Our target is a DUF6129 domain-containing protein from Methylococcaceae, with this sequence: MALTTEAIEQIRGQLETEATAAQHLAALRQAFPGLSMTRCDASDIDTETPVLETARFNLYLLDAADHCAHVTADPSRATGLILAEKAKGAVK

We start from an antibody Fv, its VH and VL each numbered sequentially: VH: QVQLVQSGAEVKKPGSSVKVSCKASGGTFTTIYTHWVRQAPGQGLEWIGRIYPADGTTNYNQKFKGRATITADKSTSTAYMELSSLRSEDTAVYYCARRGRGHVFLLAYWGQGTLVTVSS VL: QIQLTQSPSSLSASVGDRVTITCSASSSNQFMYWYQQKPGKAPKAWIYYTSHLASGVPSRFSGSGSGTDYTLTISSLQPEDFATYYCQQADGSIYTFGGGTKVEIK

The predicted pose of the binder on its target:
């Protein structure tokens, strides 16, 4: 099921709450049961452009309907989500 | 282009340790995870863990916590996996692997494997 | 932690057969990845994002699935396809492989 811009705003609000990456992904699966989803470190997808960024996360939309899967900026084409957790910076 | 070359086969006694190396060339080493996977004779693939060489972050399969230690030497572009308190069931081929660019979680590049034999 | 159950563990088939391998995941709505391995060789990346073929993989291979149930299908088995196939998923930082399905010549 495709996403709307309103859904992107809803996801941003969710990701700004205090929760672990796993808890956020579980909530997103409940909210958007038609999408394939996974989480990773930001370093696992560092060559792509996120559709939204928060302090702790980058969110990517995947369009896997085409012959070659690719990251998209267009929510209406999304078939999946990738939630990337930003690396905690070195504090020293 | 990306090549992963591992150290040679080893024969070890129970109770000892082994350290396998994996030298990377033809790509970025420090800002990509190096993974370790093993395969006992006639058995399936078993993920051991990974390291992010830039900051030394590691993640382990819980089965191997306390026995496996994964390290990296950025100056030589080499990752290491050390397994301690060896038992005969640790006899396996040990692989290092890395993802391909643009593919999350797909291990596209594999070393040739290192056979570790644990016997009395 | 993800658990993956492949079935069957082995199968025998003839050249030209349609072969289907299944992988059941303990959690739903994840991407599935597949590897081909021949004896004495390292695994090769085969299918990513559930349905997309890695570079060089013949078009007779396909992947599908959603929820917890995923398949790898070979439409017309060829001699070079006799191998063991592994499914794989990851959850954040932790990777899991299925137990493998050995495809043997009949």
């Amino acid at each position: 099921m495709a996403l709307t811009t309103e859904a992107i705003e809803q996801i941003r609000g969710q990701l700004e709450t205090e929760a672990t990456a796993a808890q956020h992904l579980a909530a997103l699966r409940q909210a958007f049961p038609g999408l394939s989803m996974t989480r990773c470190d930001a370093s696992d997808i560092d060559t792509e452009t996120p559709v939204l960024e928060t302090a702790r996360f980058n969110l990517y939309l995947l369009d896997a309907a085409d012959h070659c899967a690719h990251v998209t900026a267009d929510p209406s084409r999304a078939t999946g989500l990738i939630l990337a957790e930003k690396a905690k910076g070195a504090v020293k | 282009q990306v090549q992963l070359v591992q150290s040679g086969a080893e024969v070890k006694k129970p109770g000892s340790s082994v350290k396998v190396s994996c030298k990377a060339s033809g790509g970025t080493f420090t800002t990509i995870y190096t993974h370790w996977v093993r395969q006992a004779p006639g058995q399936g693939l078993e993920w051991i863990g990974r390291i992010y060489p830039a900051d030394g972050t590691t993640n382990y399969n819980q089965k191997f916590k306390g026995r496996a230690t994964i390290t990296a030497d950025k100056s030589t572009s080499t990752a290491y996996m050390e397994l301690s308190s060896l038992r005969s069931e640790d006899t396996a081929v040990y692989y290092c692997a890395r993802r391909g660019r643009g593919h999350v979680f797909l291990l596209a590049y594999w070393g040739q494997g290192t056979l570790v034999t644990v016997s009395s | 932690q993800i658990q993956l159950t492949q079935s069957p563990s082995s199968l025998s088939a003839s050249v030209g057969d349609r072969v289907t391998i299944t992988c059941s995941a303990s959690s739903s709505n994840q991407f599935m990845y597949w590897y081909q391995q021949k004896p004495g060789k390292a695994p090769k990346a085969w299918i990513y994002y559930t349905s997309h073929l890695a570079s060089g993989v013949p078009s007779r291979f396909s992947g599908s699935g959603s929820g917890t149930d995923y398949t790898l299908t070979i439409s017309s088995l060829q001699p070079e396809d006799f191998a063991t196939y592994y499914c794989q998923q990851a959850d954040g930082s932790i990777y899991t492989f299925g137990g493998g399905t050995k495809v043997e010549i009949k």

Every structure and every change in binding I describe is predicted by computation, and none has been measured.

In the first round, if we apply VL G92D, binding is predicted to stay about flat. VL Gly92, in CDR-L3, makes a backbone-to-backbone hydrogen bond with the target's Arg39. Aspartate gives that up, instead resting against the arginine and forming a salt bridge with it. The trade appears to be roughly even, and the starting design remains the running best.

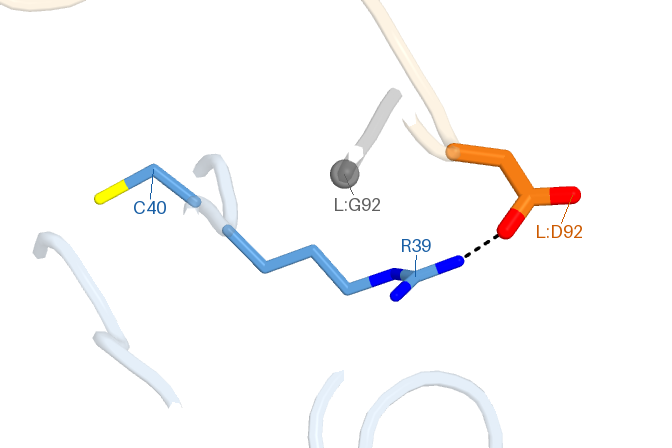
VL G92D, with the old side chain in gray, the new one in orange, and target residues Arg39 and Cys40 in blue. Only one of the repeated predictions is pictured each time, with dashes for its possible hydrogen bonds; the description keeps to bonds found in a majority of the models.

Next we evaluate VL F31T, which is predicted to bind far more weakly than the running best. VL Phe31, in CDR-L1, lies against Ser36, Thr38 and Leu62 on the target's strands. With threonine, the complex cannot be modelled reliably, so there are no new contacts to inspect. A small polar side chain probably cannot cover the surface that the ring does. We keep phenylalanine.

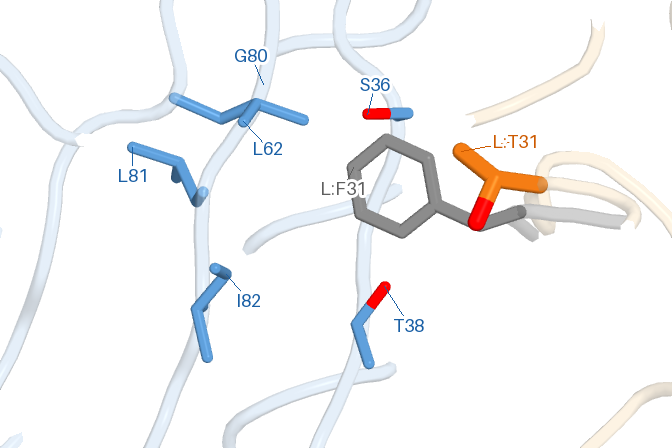
VL F31T, with target residues including Ser36, Thr38 and Leu62.

Now for VL S28R/N29G, also in CDR-L1, where the computed verdict is a roughly equivalent binder. VL Arg28 keeps serine's backbone hydrogen bond to target Arg29. VL Gly29 keeps the backbone pairing with target Met37 but loses asparagine's bonds to target Arg29 and Pro33, while VH Tyr33 gains one to target Ser43. This stretch works largely through its backbone, which may explain its tolerance. Neither substitution is retained.

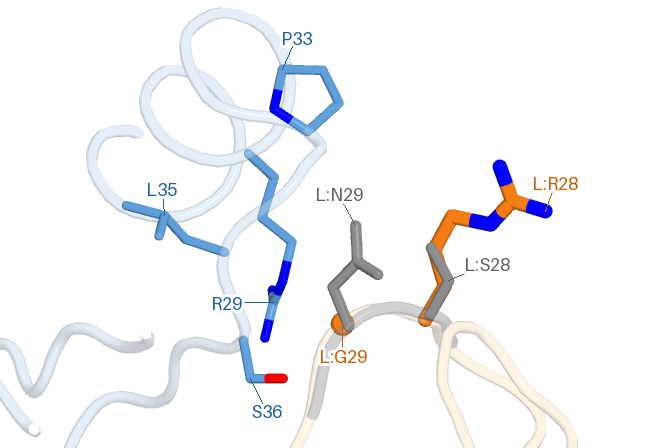
VL S28R/N29G beside the target's Arg29, Pro33, Leu35 and Ser36.

As a result of our next substitution, VH Y33S, predicted affinity increases greatly. VH Tyr33, in CDR-H1, leans on the target's Asp41 and hydrogen-bonds to it, whereas serine only grazes target Ser43 and Asp44. But consider the neighbours. VH Arg50 now hydrogen-bonds to target Ser43 and presses against Asp44, and VH Tyr52 meets target Asp46. My inference is that the bulky ring was keeping them from settling onto this acidic patch. This variant becomes the running best.

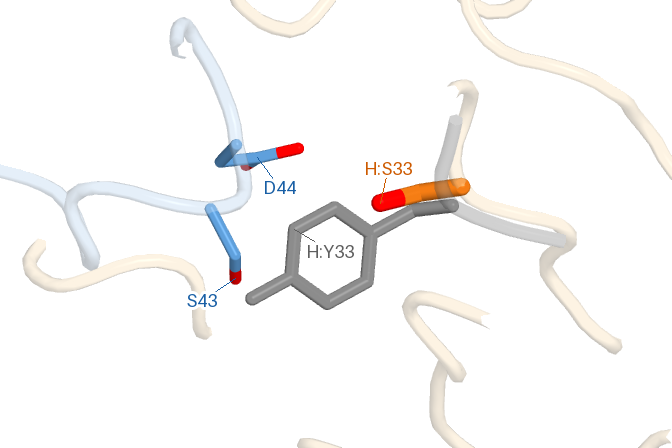
VH Y33S near the target's Ser43 and Asp44, with the old binder laid onto the new pose.

Adding VH N59Y/VL S93Y should make binding much weaker. In CDR-H2, VH Asn59 hardly reaches target Asp41, and tyrosine hydrogen-bonds to it. In CDR-L3, VL Ser93 bonds to target Asp44 and the Asp41 backbone, while its replacement lies against Asp41 and bonds to target Glu85. Elsewhere, VL Asn29 loses its backbone pairing with target Met37, and VH Arg50 and VL Asp91 lose packing. The added bulk may shift the interface, though we cannot blame either substitution alone. We drop both.

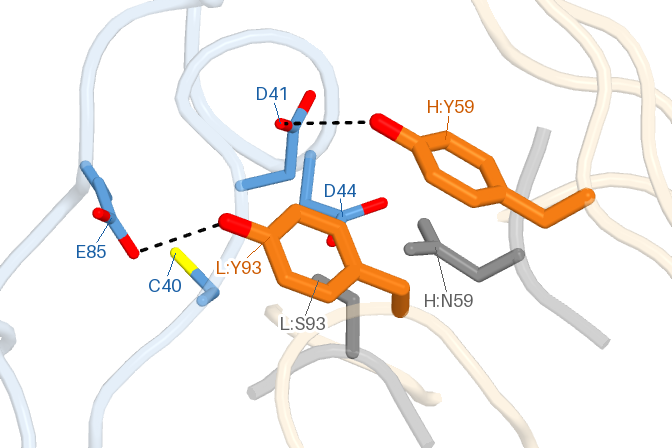
VH N59Y/VL S93Y with the target's Cys40, Asp41, Asp44 and Glu85.

If we apply VH R99I, in CDR-H3, binding is expected to go down sharply. VH Arg99 lies along the target's Asp44, forming a salt bridge with its side chain and a hydrogen bond with its backbone. Isoleucine just brushes that aspartate, and VH Arg50 stops packing there too. A short hydrocarbon presumably leaves the acid short of a partner, so arginine stays.

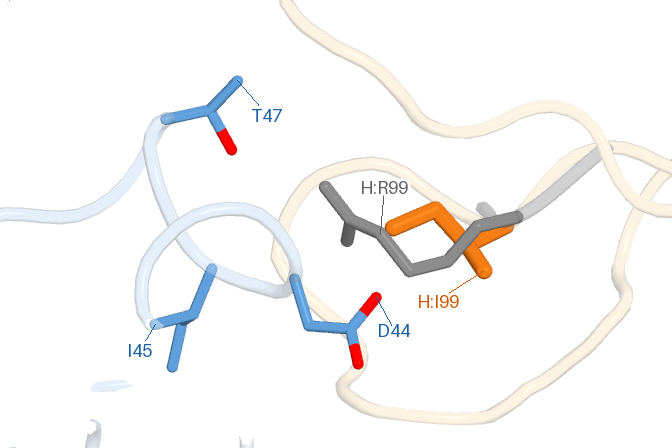
VH R99I beside the target's Asp44, Ile45 and Thr47.

We then evaluate VL Y49R, and this variant is modelled to bind much more weakly than the running best. VL Tyr49, in CDR-L2, covers the target's Leu62 and Ala69. The arginine variant yields no trustworthy structure, so I can only suggest that a flexible, charged side chain suits this nonpolar spot poorly. Tyrosine is retained.

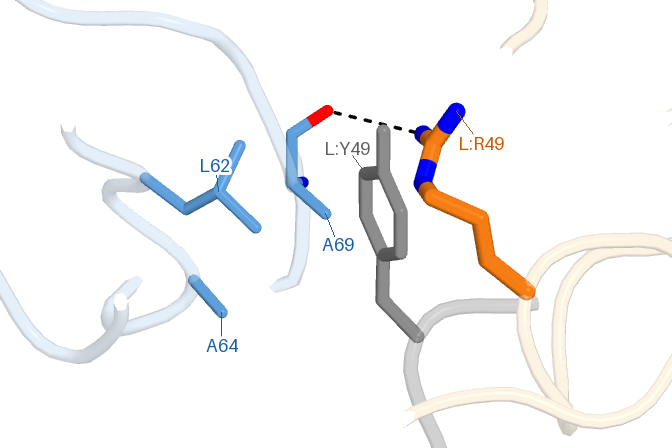
VL Y49R with the target's Leu62, Ala64 and Ala69.

For VH R50K, in CDR-H2, the predicted verdict is an impaired binder. Lysine preserves arginine's salt bridges to target Asp41 and Asp44 and its hydrogen bond to Ser43, but no longer packs against Asp44. Other contacts shift in both directions. Charge alone seems insufficient here, and arginine's broad, flat end may matter as well. The running best is unchanged.

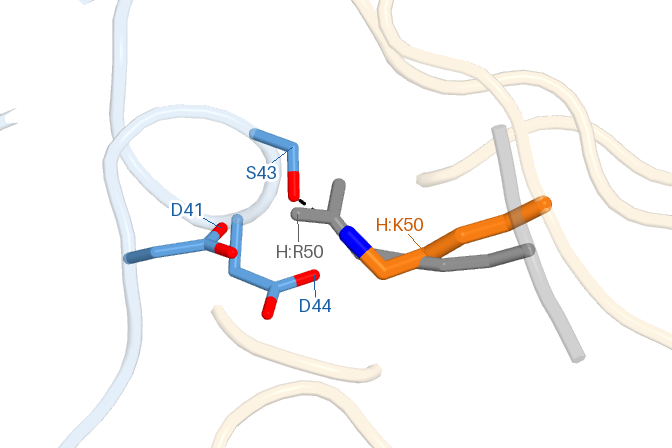
VH R50K beside the target's Asp41, Ser43 and Asp44.

As a result of VH A54K/VL A54Q, computed affinity increases. These positions lie in CDR-H2 and CDR-L2, and neither holds a lasting contact with the target before or after, so the contacts do not explain the gain. Extra positive charge near an acidic surface might help, but this round cannot separate the substitutions. Both go forward in the new running best.

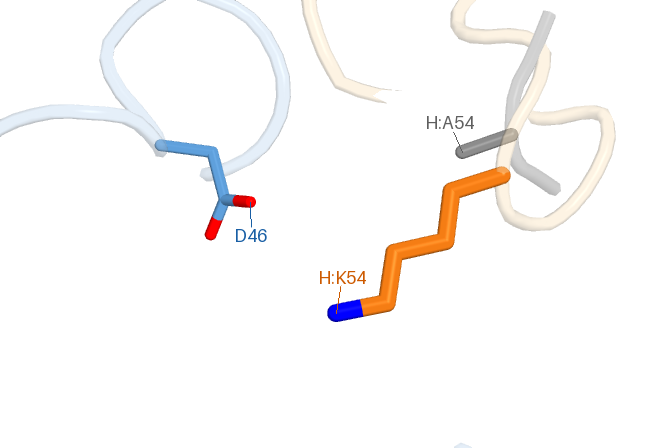
VH A54K shown with the target's Asp46.

Adding VL F31H to that design should make binding weaker. Histidine still rests on target Ser36 and Leu62 and adds a hydrogen bond to Ser36, but it loses phenylalanine's contact with target Thr38. Among other shifts, VH Val104 exchanges target Ile82 for Ile45. The smaller, more polar ring probably covers these strands less well, and we stay with phenylalanine.

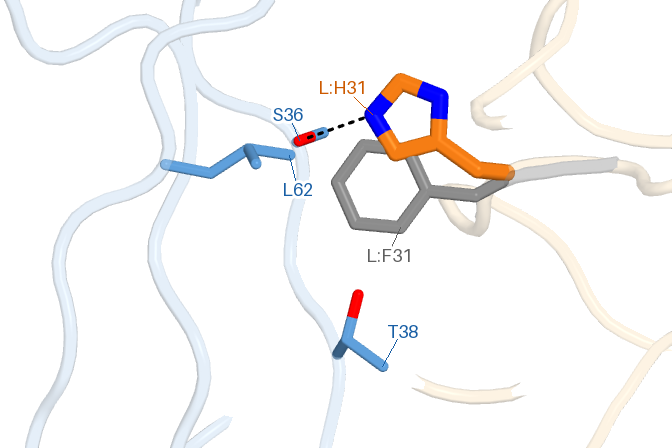
VL F31H against the target's Ser36, Thr38 and Leu62.

If we apply VH R99E, binding is predicted to fall steeply. Arginine's salt bridge, hydrogen bond and packing with target Asp44 give way to a negative charge beside that negative residue. VH Ser33 also loses the hydrogen bond it makes to Asp44 in the running best. Repulsion likely adds to these losses, and a new salt bridge from VH Lys54 to target Asp46 does not rescue the variant. We set it aside.

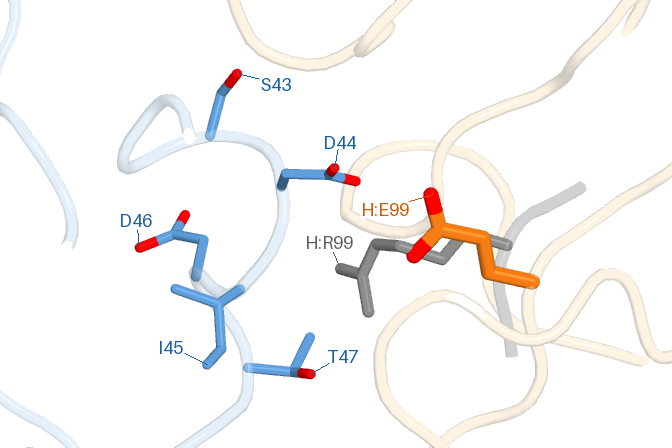
VH R99E with target residues Ser43 through Thr47.

In the next round we evaluate VH R50E, which is expected to bind far more weakly than the running best. Here VH Arg50 hydrogen-bonds to the side chain and backbone of target Ser43, and has packing and a salt bridge with Asp44. Glutamate loses all of that and sits close to target Asp41 and Asp44, where like charges presumably repel. Arginine remains.

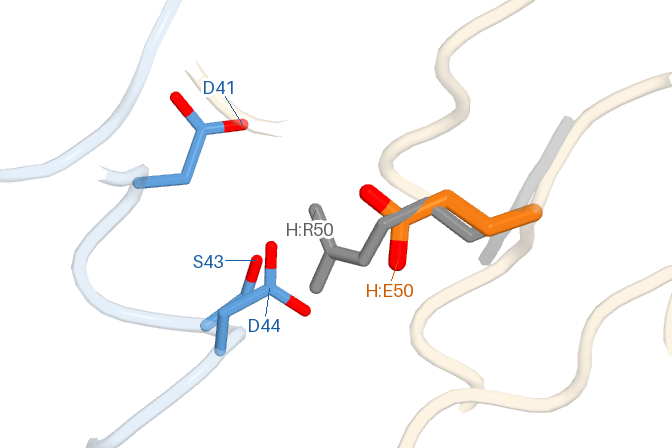
VH R50E near the target's Asp41, Ser43 and Asp44.

Turning to VL H52F, the computed verdict is an impaired binder. VL His52, in CDR-L2, nestles against a target loop, touching Ala64, His67, Cys68 and Ala69 and hydrogen-bonding to the backbone of Ala64 and Asp66. Phenylalanine keeps much of the packing but loses Cys68 and the hydrogen bonds. The loop's backbone seems to favor a ring with polar atoms, so we keep histidine.

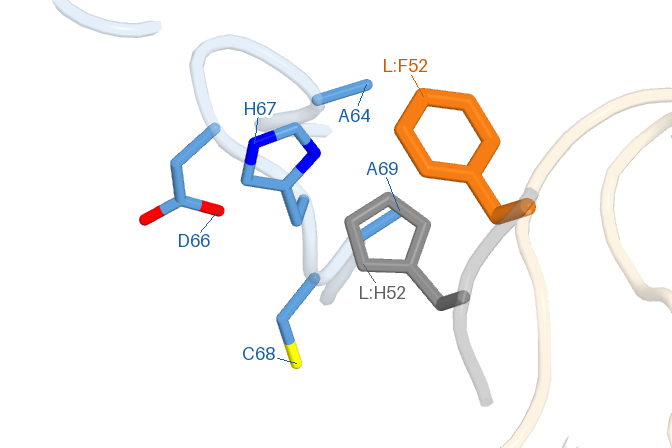
VL H52F beside the target's Ala64, Asp66, His67, Cys68 and Ala69.

As a result of VL A90T, in CDR-L3, predicted affinity decreases greatly. VL Ala90 makes only glancing contact with target Thr38, and the threonine variant cannot be placed on the target with confidence. The contacts tell us little, although a branched side chain might crowd its neighbours or distort the loop. Alanine stays.

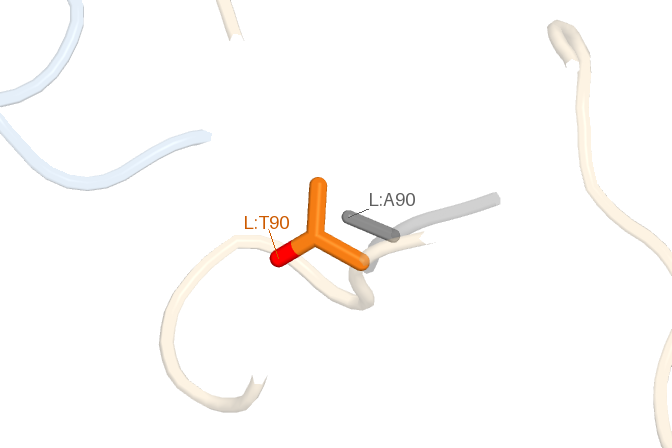
VL A90T, with no target residue close enough to be drawn.

Adding VH R50N should make binding much weaker. Asparagine scarcely reaches target Ser43, giving up arginine's hydrogen bonds there and its hold on Asp44. VH Ser33 loses its bond to target Asp44 too, although VH Tyr52 and Lys54 pick up contacts. Asparagine appears to lack both the reach and the charge for this site, and we leave it behind.

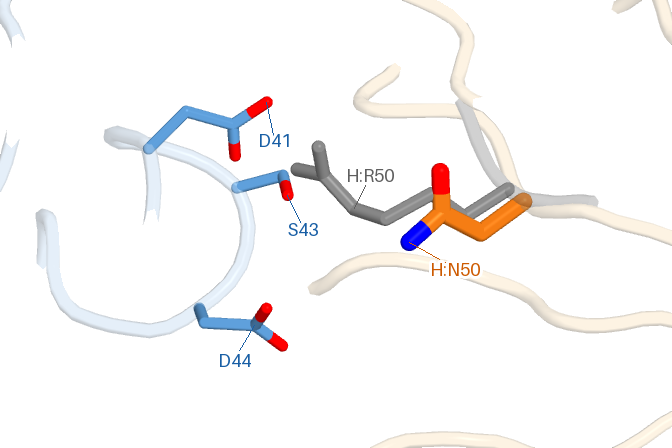
VH R50N with the target's Asp41, Ser43 and Asp44.

If we apply VH G102R, in CDR-H3, modelled binding stays about level. Glycine skims target Thr47, Glu48 and Val71, and arginine only skims Glu48, forming no salt bridge. Nearby, VH Arg99 gains a hydrogen bond to target Thr47 while losing part of its grip on Asp44. The gains and losses may cancel, and the running best stands.

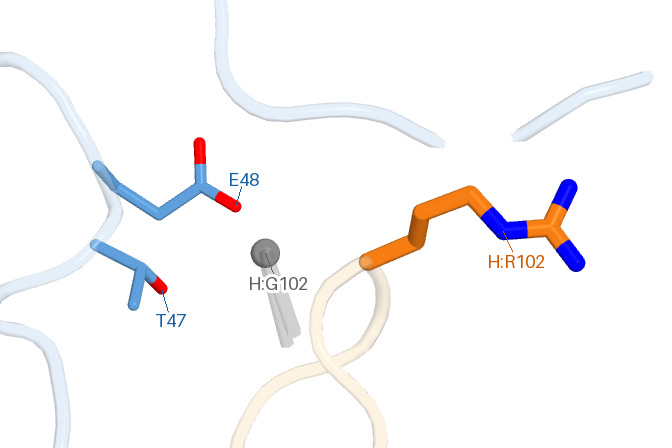
VH G102R near the target's Thr47 and Glu48.

Now we evaluate VH R50H, which is predicted to bind more weakly than the running best. Histidine keeps a hydrogen bond to target Ser43 but loses arginine's contacts with Asp44, and VH Arg99 loses its salt bridge there as well. Histidine and lysine both keep a bond to target Ser43, which may be why they cost less than asparagine or glutamate. Again we retain arginine.

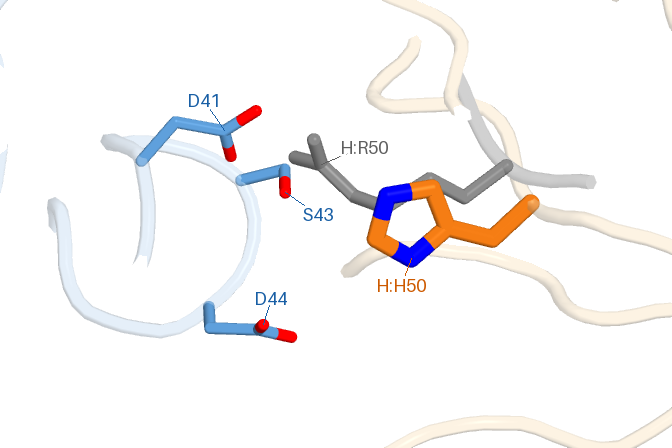
VH R50H beside the target's Asp41, Ser43 and Asp44.

For VL F31W, the predicted verdict is an improved binder. Tryptophan keeps phenylalanine's contacts with target Ser36, Thr38 and Leu62 and extends to Gly80 and Ile82, while VL Gln30 gains packing against target Thr38. The order at this position runs from threonine up through histidine and phenylalanine to tryptophan, suggesting that broad nonpolar coverage is what counts. This becomes the running best.

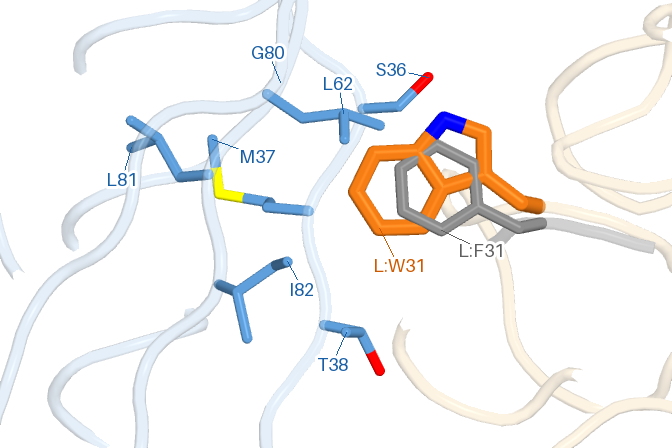
VL F31W with target residues including Ser36, Thr38, Leu62, Gly80 and Ile82.

That design is our overall best. It carries VH Y33S/A54K and VL F31W/A54Q, its interface is modelled with confidence, and it is predicted to bind far more strongly than the start.

Here is its sequence: VH: QVQLVQSGAEVKKPGSSVKVSCKASGGTFTTISTHWVRQAPGQGLEWIGRIYPKDGTTNYNQKFKGRATITADKSTSTAYMELSSLRSEDTAVYYCARRGRGHVFLLAYWGQGTLVTVSS VL: QIQLTQSPSSLSASVGDRVTITCSASSSNQWMYWYQQKPGKAPKAWIYYTSHLQSGVPSRFSGSGSGTDYTLTISSLQPEDFATYYCQQADGSIYTFGGGTKVEIK

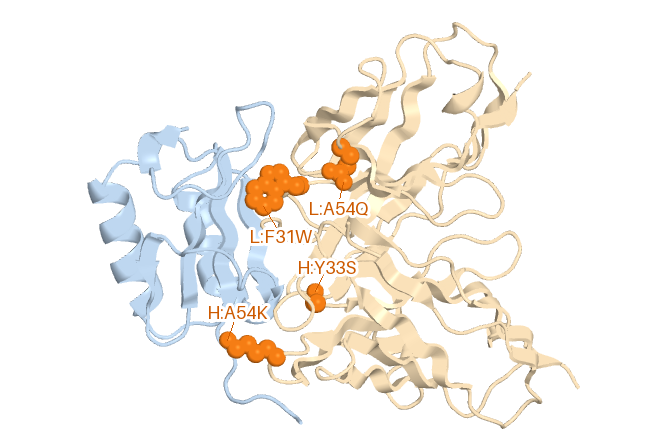
The whole final complex, with the target in pale blue, the binder in pale orange, and side chains that differ from the start as orange spheres.

So what does this target want? At its acidic patch of Asp41, Asp44 and Asp46, the predictions favor the long, positive side chains of VH Arg50 and Arg99, with a small VH Ser33 alongside. Across the target's strands, from Ser36 and Thr38 to Leu62 and Ile82, they favor a large aromatic, with VL Trp31 the best of those tried. Toward the target loop from Ala64 to Ala69, they favor VL Tyr49 for packing and VL His52 for packing combined with hydrogen bonds.

The modelled interface also draws on nonpolar VH Val104 and Phe105 around target Cys40, though neither was varied, and on backbone pairing by VL Asn29 and Gly92, where the substitutions tried make little difference. VH Lys54 and VL Gln54 are favored as a pair, for reasons the contacts leave open.

The predictions argue against replacing VH Arg50 or Arg99, especially with an acid, and against shrinking VL Trp31, putting arginine in place of VL Tyr49, or removing the polar atoms of VL His52. They also warn against extra bulk at VH Ser33, at VL Ala90, and at VH Asn59 and VL Ser93 together.